# Side-chain changes in a minibinder against an Aeromonas solute-binding protein

The target was an Aeromonas solute-binding protein family 3/N-terminal domain-containing protein, or possibly one domain of it. The site spanned helices, strands and loops, mixing nonpolar and charged side chains. The binding effects described here are predictions, with structures and outcomes alike computed rather than measured.

Target sequence: MHIRYPVTPSATYRPRSSLRLLATLFALSLLPGATVQSAVIITGELPPYSSATLANGGELASKVLTTLKAAGHPDLRVSYQPWPRGLKNIELGNAIAAFPFTWTNERSNSLLFSTPIAFDIQSWYTTPDKKGLESPPWQQKTACVPKGWFSDAIERVTIEQKLIVRTTNRLNQCVELLKKGKVDLVPINDTSKKNLSEEDNAALYRLSLFRQNVTFYLVTARNEEGEMFIRDFNKEWMTPAN

Starting 67-residue minibinder: SYYDEFKNDEEFKRFIKVMMELLKNGKGNTLKEMLEEAKKNGFNFTEEEFKKYHEGFIEYMKEKLEK

Predicted complex (target, then binder):
């Protein structure tokens, strides 16, 4: 019984130690599909940090999962989800943790945050023929932002510069729209830009305006289980050998 | 950077130790919680001073991660 990790058996113990009890336990071990599903950790598409199609799930995902294994959480099931759905599932208790997320005041009301797990710089990108965008204002220009990529800083720029905002599910769709002249601007983490194809990279011009530091975190729900998970993670992550 | 400005300051080094212990205990999940813990440990910050120390702490963490 203790070799399984069931979802919360209300009766974990039987007082009897008869041969009938032993035979019952043996029969249960023969049942197909009696395994308990591992706890879920959520991430999404943010190559090279995390991606379902990258080796070991991506550079950041590999480090996070290795850390969690060492921290006593070895059998997490990784679920790749759209960022808004992933966040909702944490709040609903359908997953133990998610990564990576930036800190926002709104998120801090419902989530707990780990120690920082990655650092990046977010820049605004256009095409080389639109280098005139180095001179603001960007009023009535169109920004393409993948769903779940909004930060407080990106949102502030869209409001202050009066941008028309378009969303897509994935970064490469925003880049294709940019290349076709259907949008003017895309906010991209510089690390993510380096992971784009050579063709896409050659089509991008990095603007100097509104560049900002990005700090990424692992998040949990605000409850005792989430506090313990983050404590375990932080202790292991912050060990000098890392 | 504020880390470079503060890294030789004994009060900043003490702040880092307090924040590191807070994080290891799975706390410090909001700026408000970090400020409250700092106050419990004898720091008397204005809001602006705390923001500078916090930014310096994040830069410290970035350097630790990148090594």
């Amino acid at each position: 019984m203790h070799i399984r990790y069931p979802v919360t058996p209300s009766a974990t113990y039987r007082p009897r130690s008869s041969l009938r009890l032993l035979a019952t336990l043996f029969a249960l071990s023969l049942l197909p599909g009696a395994t308990v599903q591992s706890a879920v950790i959520i991430t999404g598409e943010l190559p090279p940090y995390s991606s379902a199609t990258l080796a070991n799930g991506g550079e950041l995902a590999s480090k996070v999962l290795t850390t969690l294994k060492a921290a006593g959480h070895p059998d997490l099931r990784v679920s790749y989800q759209p960022w808004p759905r992933g966040l909702k599932n944490i709040e609903l208790g359908n997953a133990i943790a998610a990564f990576p997320f930036t800190w926002t005041n709104e998120r801090s009301n419902s989530l707990l945050f780990s120690t920082p797990i990655a650092f990046d710089i977010q820049s605004w990108y256009t095409t080389p023929d639109k280098k005139g965008l180095e001179s603001p204002p960007w009023q009535q220009k169109t920004a393409c932002v993948p769903k779940g990529w909004f930060s407080d800083a990106i949102e502030r720029v869209t409001i202050e510069q009066k941008l028309i905002v378009r969303t897509t599910n994935r970064l490469n769709q925003c880049v294709e729209l940019l290349k076709k002249g259907k949008v003017d601007l895309v906010p991209i983490n510089d690390t993510s830009k380096k992971n784009l194809s050579e063709e896409d990279n050659a089509a991008l011009y990095r603007l100097s305006l509104f560049r900002q530091n990005v700090t990424f975190y692992l998040v949990t729900a605000r409850n005792e289980e989430g506090e313990m998970f983050i404590r375990d993670f932080n202790k292991e992550w912050m060990t000098p050998a890392n | 950077s504020y880390y470079d400005e503060f890294k030789n300051d004994e009060e900043f080094k003490r702040f880092i130790k307090v924040m590191m212990e807070l994080l290891k205990n799975g706390k410090g999940n909001t700026l408000k919680e970090m400020l409250e813990e700092a106050k419990k440990n004898g720091f008397n910050f204005t809001e602006e001073e705390f923001k500078k120390y916090h930014e310096g702490f994040i830069e410290y963490m970035k350097e630790k991660l990148e090594k």

Each round changed the best binder so far, called the reference, and was judged against it.

## Round 1: lysine 62 to leucine

Lys62, in the binder's fourth helix, lay against target Phe119. With leucine there, predicted affinity decreased sharply, and the binder could not be placed reliably. Lysine's longer reach or its charge may have mattered beside this ring.

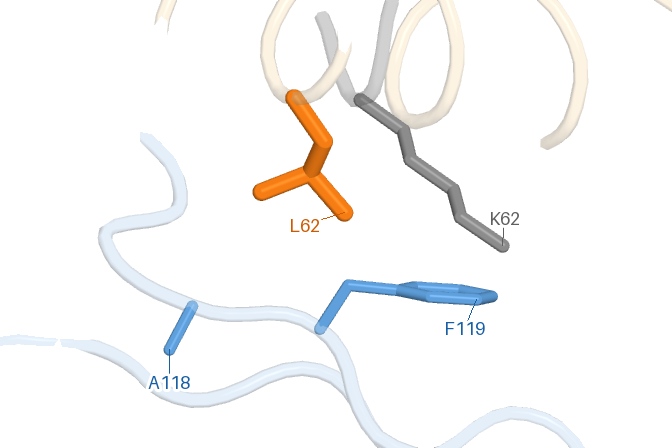
Binder lysine 62 (gray) to leucine (orange), with target Ala118 and Phe119 (blue). These views use one predicted model apiece and draw its polar contacts as dashes; some don't hold up in repeat predictions, and the text doesn't count them.

## Round 2: leucine 65 to glutamine

Binder Leu65, in the same helix, touched target Ile117, Phe119 and Trp237. Glutamine improved the modelled interface and was carried forward. It rested against Trp237 and hydrogen-bonded to it, while binder Ile58 gained contact with Phe119. An amide probably suited this spot by offering both packing and a polar partner.

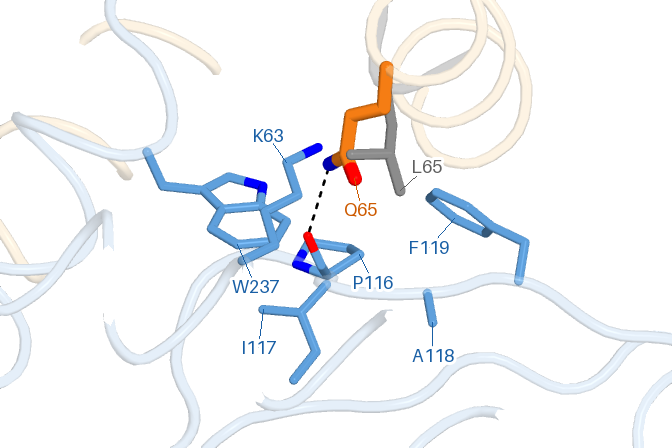
Leucine 65 to glutamine, with target Lys63, Pro116, Ile117, Phe119 and Trp237.

## Round 3: lysine 24 to leucine

Lys24, in the binder's second helix, leaned on target Met238. Predicted affinity increased greatly with leucine, which joined the reference. The partner remained Met238, suggesting that an uncharged, greasy side chain matched methionine better.

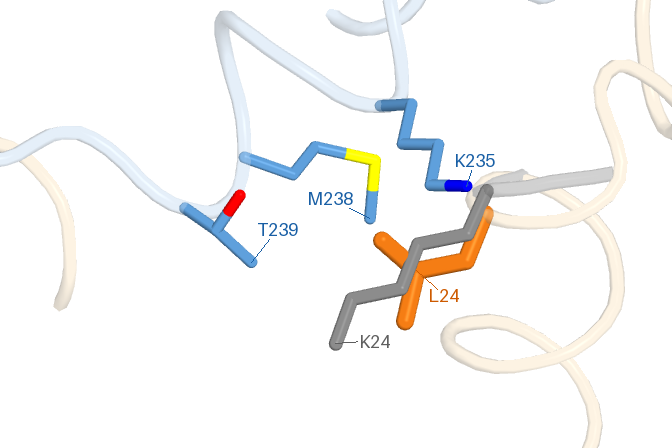
Lysine 24 to leucine, with target Lys235, Met238 and Thr239.

## Round 4: leucine 24 to arginine, glutamine 65 to valine

In the new reference, binder Leu24 touched target Met238, while binder Gln65 met target Phe119 and hydrogen-bonded to the Pro116 backbone. The modelled interface deteriorated severely. Arginine kept Met238 and valine kept Phe119, but the hydrogen bond vanished, as did binder Ile58's contact with Phe119. Either the restored charge or the missing amide could have been responsible.

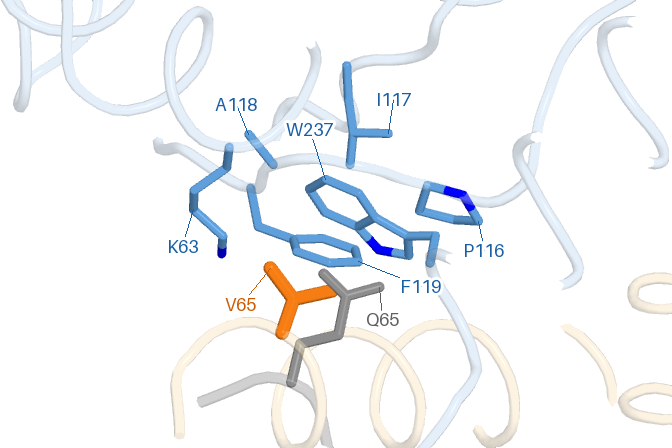
Glutamine 65 to valine, with target Pro116, Ile117, Phe119 and Trp237.

## Round 5: leucine 23 to phenylalanine, leucine 31 to phenylalanine

The binder's second-helix Leu23 touched target Met238 and made a backbone hydrogen bond to Asn234; its third-helix Leu31 met target Trp103. Together, the changes decreased predicted affinity steeply. Phe23 added contacts with target Ser114 and Thr115, but Phe31 only grazed Trp103, and binder Asn29 lost its hydrogen bond to target Phe113. One or both rings may have been too bulky.

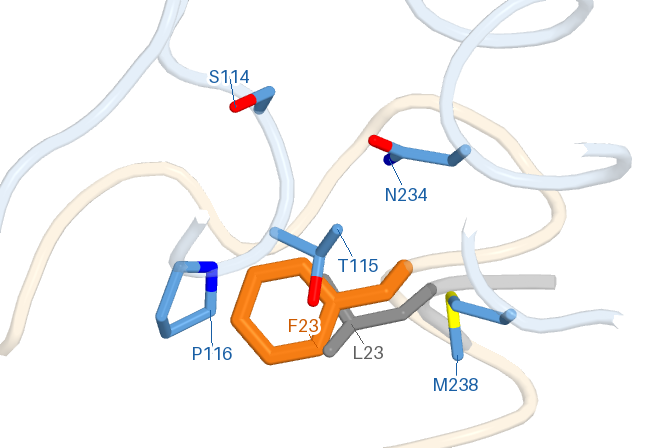
Leucine 23 to phenylalanine, with target Ser114, Thr115, Asn234 and Met238.

## Round 6: asparagine 29 to tyrosine, glutamine 65 to asparagine

Asn29, in a binder loop, touched target Leu112 and hydrogen-bonded to the Phe113 backbone; binder Gln65 engaged target Pro116 and Phe119. The modelled interface deteriorated. Tyr29 met target Phe113 and Tyr217, bonding backbone to backbone with the former. Asn65 kept Phe119 and hydrogen-bonded to target Lys63 and Trp237, and binder Lys27 reached target Glu227. These contacts did not explain the decline.

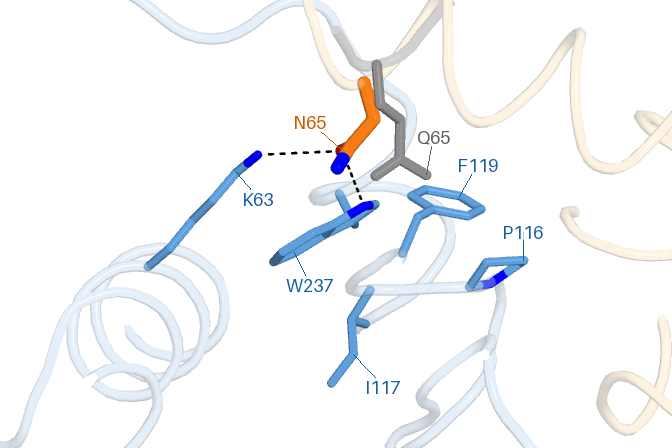
Glutamine 65 to asparagine, with target Lys63, Pro116, Phe119 and Trp237.

## Round 7: threonine 30 to asparagine, lysine 67 to arginine

The binder's loop residue Thr30 brushed target Trp103, Ser108, Leu111 and Arg222; its terminal Lys67 had no lasting partner. Predicted affinity was essentially unchanged, and the reference stood. Asn30 remained peripheral and Arg67 free. Binder Asn29 traded its hydrogen bond to target Phe113 for a backbone one to Trp103, possibly an even exchange.

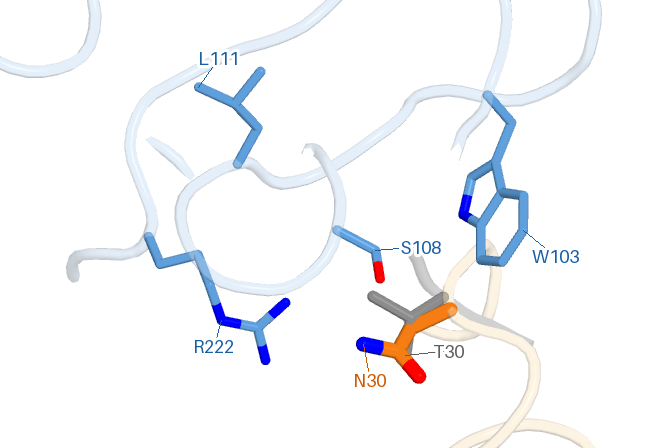
Threonine 30 to asparagine, with target Trp103, Ser108, Leu111 and Arg222.

## Round 8: leucine 24 to histidine

Binder Leu24 sat against target Met238. Histidine brought a large decrease in predicted affinity and left the bound arrangement uncertain. Its polar ring was probably a poor partner for methionine, consistent with leucine's advantage over lysine.

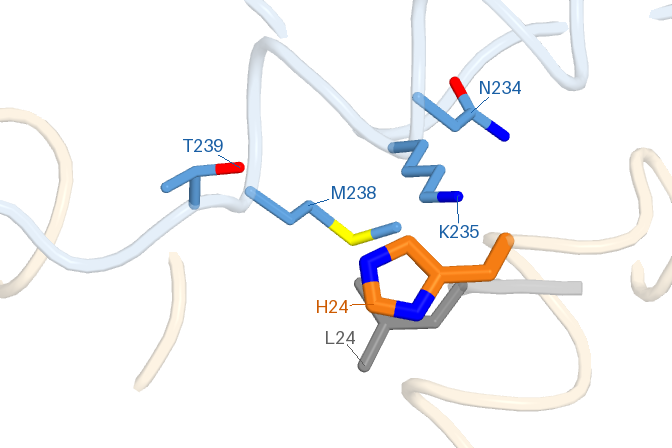
Leucine 24 to histidine, with target Asn234, Lys235, Met238 and Thr239.

## Round 9: asparagine 25 to aspartate

Asn25, in the binder's second helix, skimmed target Arg231. The modelled interface held about level with aspartate, which was not kept. Binder Gln65 gained a hydrogen bond to target Trp237, but Asp25 stayed at the fringe of Arg231, perhaps too loosely placed to profit from the opposite charge.

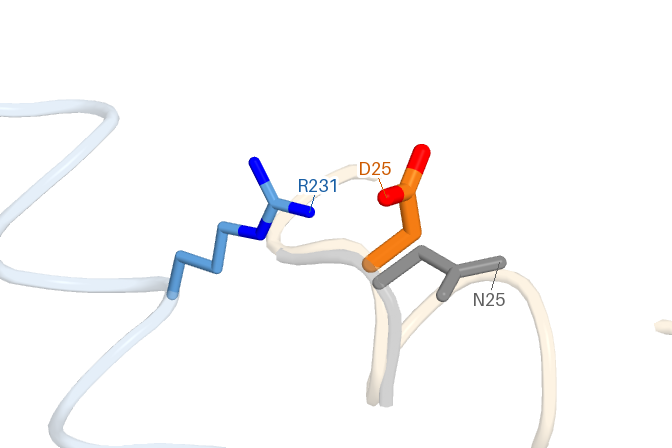
Asparagine 25 to aspartate, with target Arg231.

## Round 10: asparagine 29 to methionine

Binder Asn29 contacted target Leu112 and bonded to the Phe113 backbone. Predicted affinity decreased with methionine. It scarcely reached Phe113, although binder Thr30 settled against target Ser108 and binder Gln65 bonded to target Trp237. A short polar group seemed better suited to this stretch of target backbone.

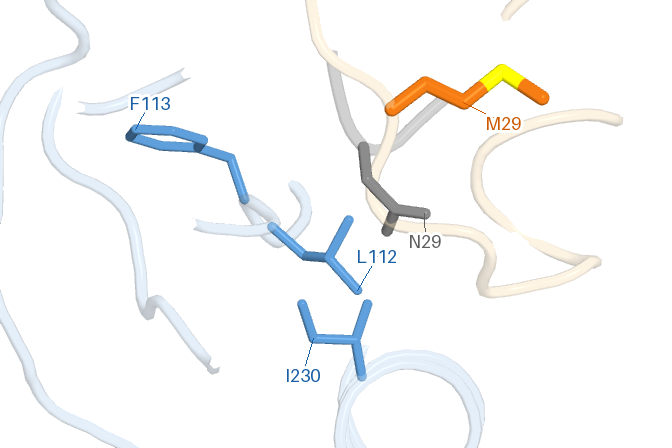
Asparagine 29 to methionine, with target Leu112, Phe113 and Ile230.

## Round 11: threonine 30 to tryptophan

Binder Thr30 made only glancing contact with target Trp103, Ser108, Leu111 and Arg222. Tryptophan left predicted affinity about the same and was not retained. It lay against target Leu112 and Phe113, and binder Gln65 bonded to target Trp237, but binder Asn29 lost its bond to Phe113. Gains and losses may have cancelled.

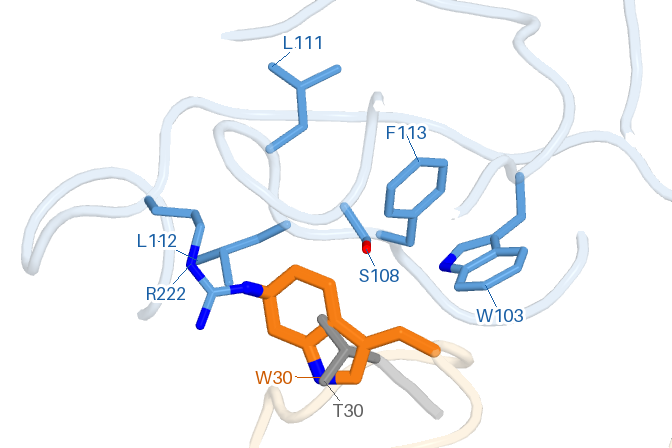
Threonine 30 to tryptophan, with target Trp103, Ser108, Leu112 and Phe113.

## Round 12: leucine 31 to methionine

Binder Leu31 rested on target Trp103. Methionine made little difference to the modelled interface, so leucine stayed. The Trp103 contact persisted, and binder Gln65 again bonded to target Trp237. A flexible nonpolar chain apparently served about as well.

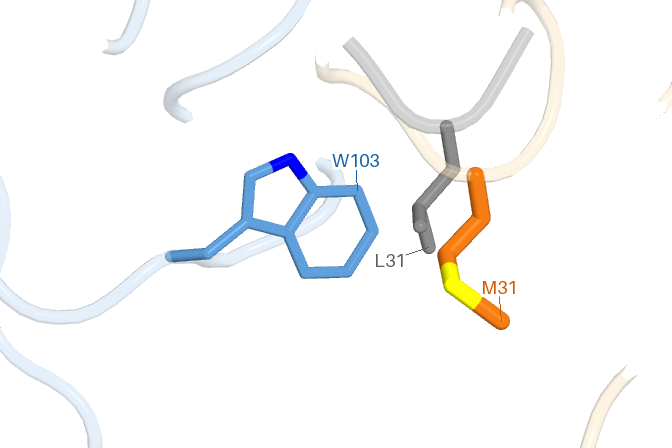
Leucine 31 to methionine, with target Trp103.

## Round 13: isoleucine 58 to alanine

Ile58, in the binder's fourth helix, pressed against target Phe119. With alanine, the modelled interface deteriorated drastically, and no dependable binding position emerged. A lone methyl group was probably too small to cover the ring.

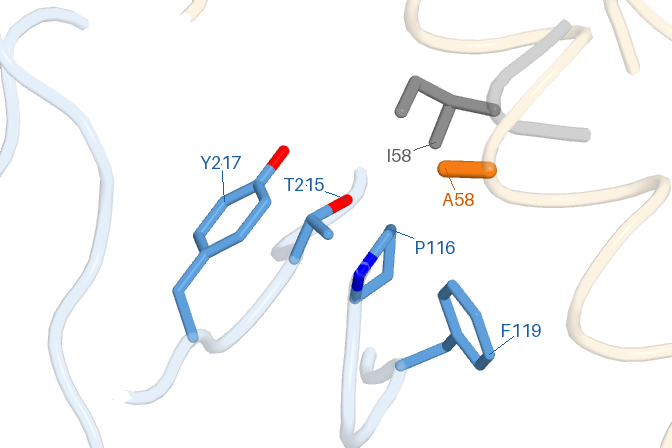
Isoleucine 58 to alanine, with target Pro116, Phe119, Thr215 and Tyr217.

## Round 14: methionine 20 to isoleucine, asparagine 25 to threonine

In the binder's second helix, Met20 touched target Met238 and Asn25 brushed target Arg231. Predicted affinity increased, and both changes entered the reference. Ile20 kept Met238, while Thr25 grazed target Glu227 and Arg231. Binder Leu24, Thr30 and Gln65 gained contacts with target Lys235, Ser108 and Trp237, respectively. The helix may have seated better, though neither change was tested alone.

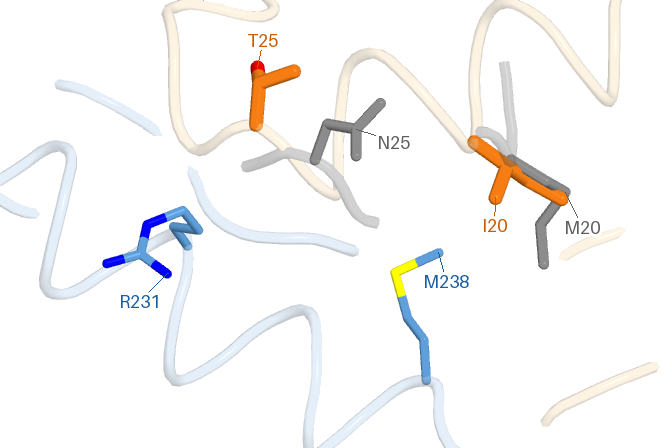
Methionine 20 to isoleucine and asparagine 25 to threonine, with target Arg231 and Met238.

## Round 15: asparagine 29 to leucine

Binder Asn29 now lay against target Phe113 and hydrogen-bonded to its backbone. Leucine decreased predicted affinity. It found no consistent partner, although binder Ile58 gained contact with target Thr215. Since leucine is similar in size, asparagine's polarity or its influence on loop shape probably mattered.

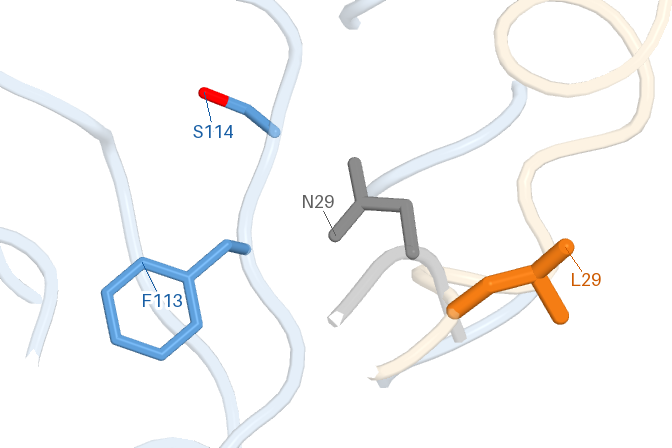
Asparagine 29 to leucine, with target Phe113 and Ser114.

## The final design and what the predictions favored

The best design came from round 14: SYYDEFKNDEEFKRFIKVMIELLLTGKGNTLKEMLEEAKKNGFNFTEEEFKKYHEGFIEYMKEKQEK

It carried methionine 20 to isoleucine, lysine 24 to leucine, asparagine 25 to threonine and leucine 65 to glutamine. Its interface was modelled with confidence, and predicted affinity had increased greatly over the start.

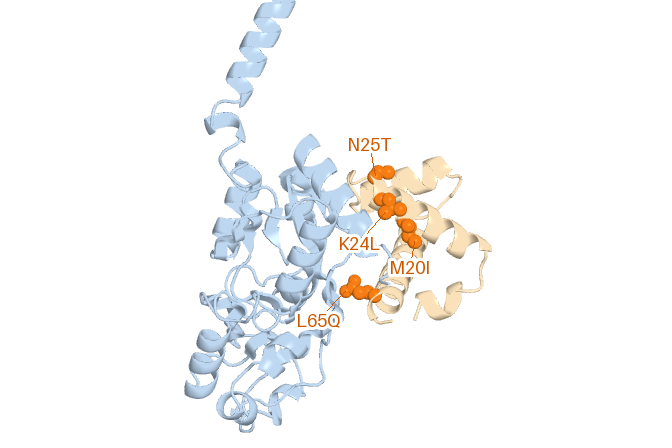
The final complex, with the target pale blue, the binder pale orange and side chains differing from the start as orange spheres.

The predictions favored aliphatic side chains at binder positions 20, 23 and 24, gathered around target Met238. Around target Phe119 they favored binder Ile58 for bulk, the long Lys62, and Gln65, which finally hydrogen-bonded to target Trp237 and the Ile117 backbone. Target Trp103 accepted leucine or methionine at binder position 31. Binder Glu33 formed a salt bridge with target Arg222 but was never varied.

Beside target Phe113, asparagine was preferred at binder position 29, though its hydrogen bond was sometimes lost without net cost. Binder positions 25, 30 and 67 tolerated the changes tried. In the binder, the predictions disfavored charged or polar residues at 24, nonpolar ones at 29, alanine at 58, leucine at 62, and paired phenylalanines at 23 and 31.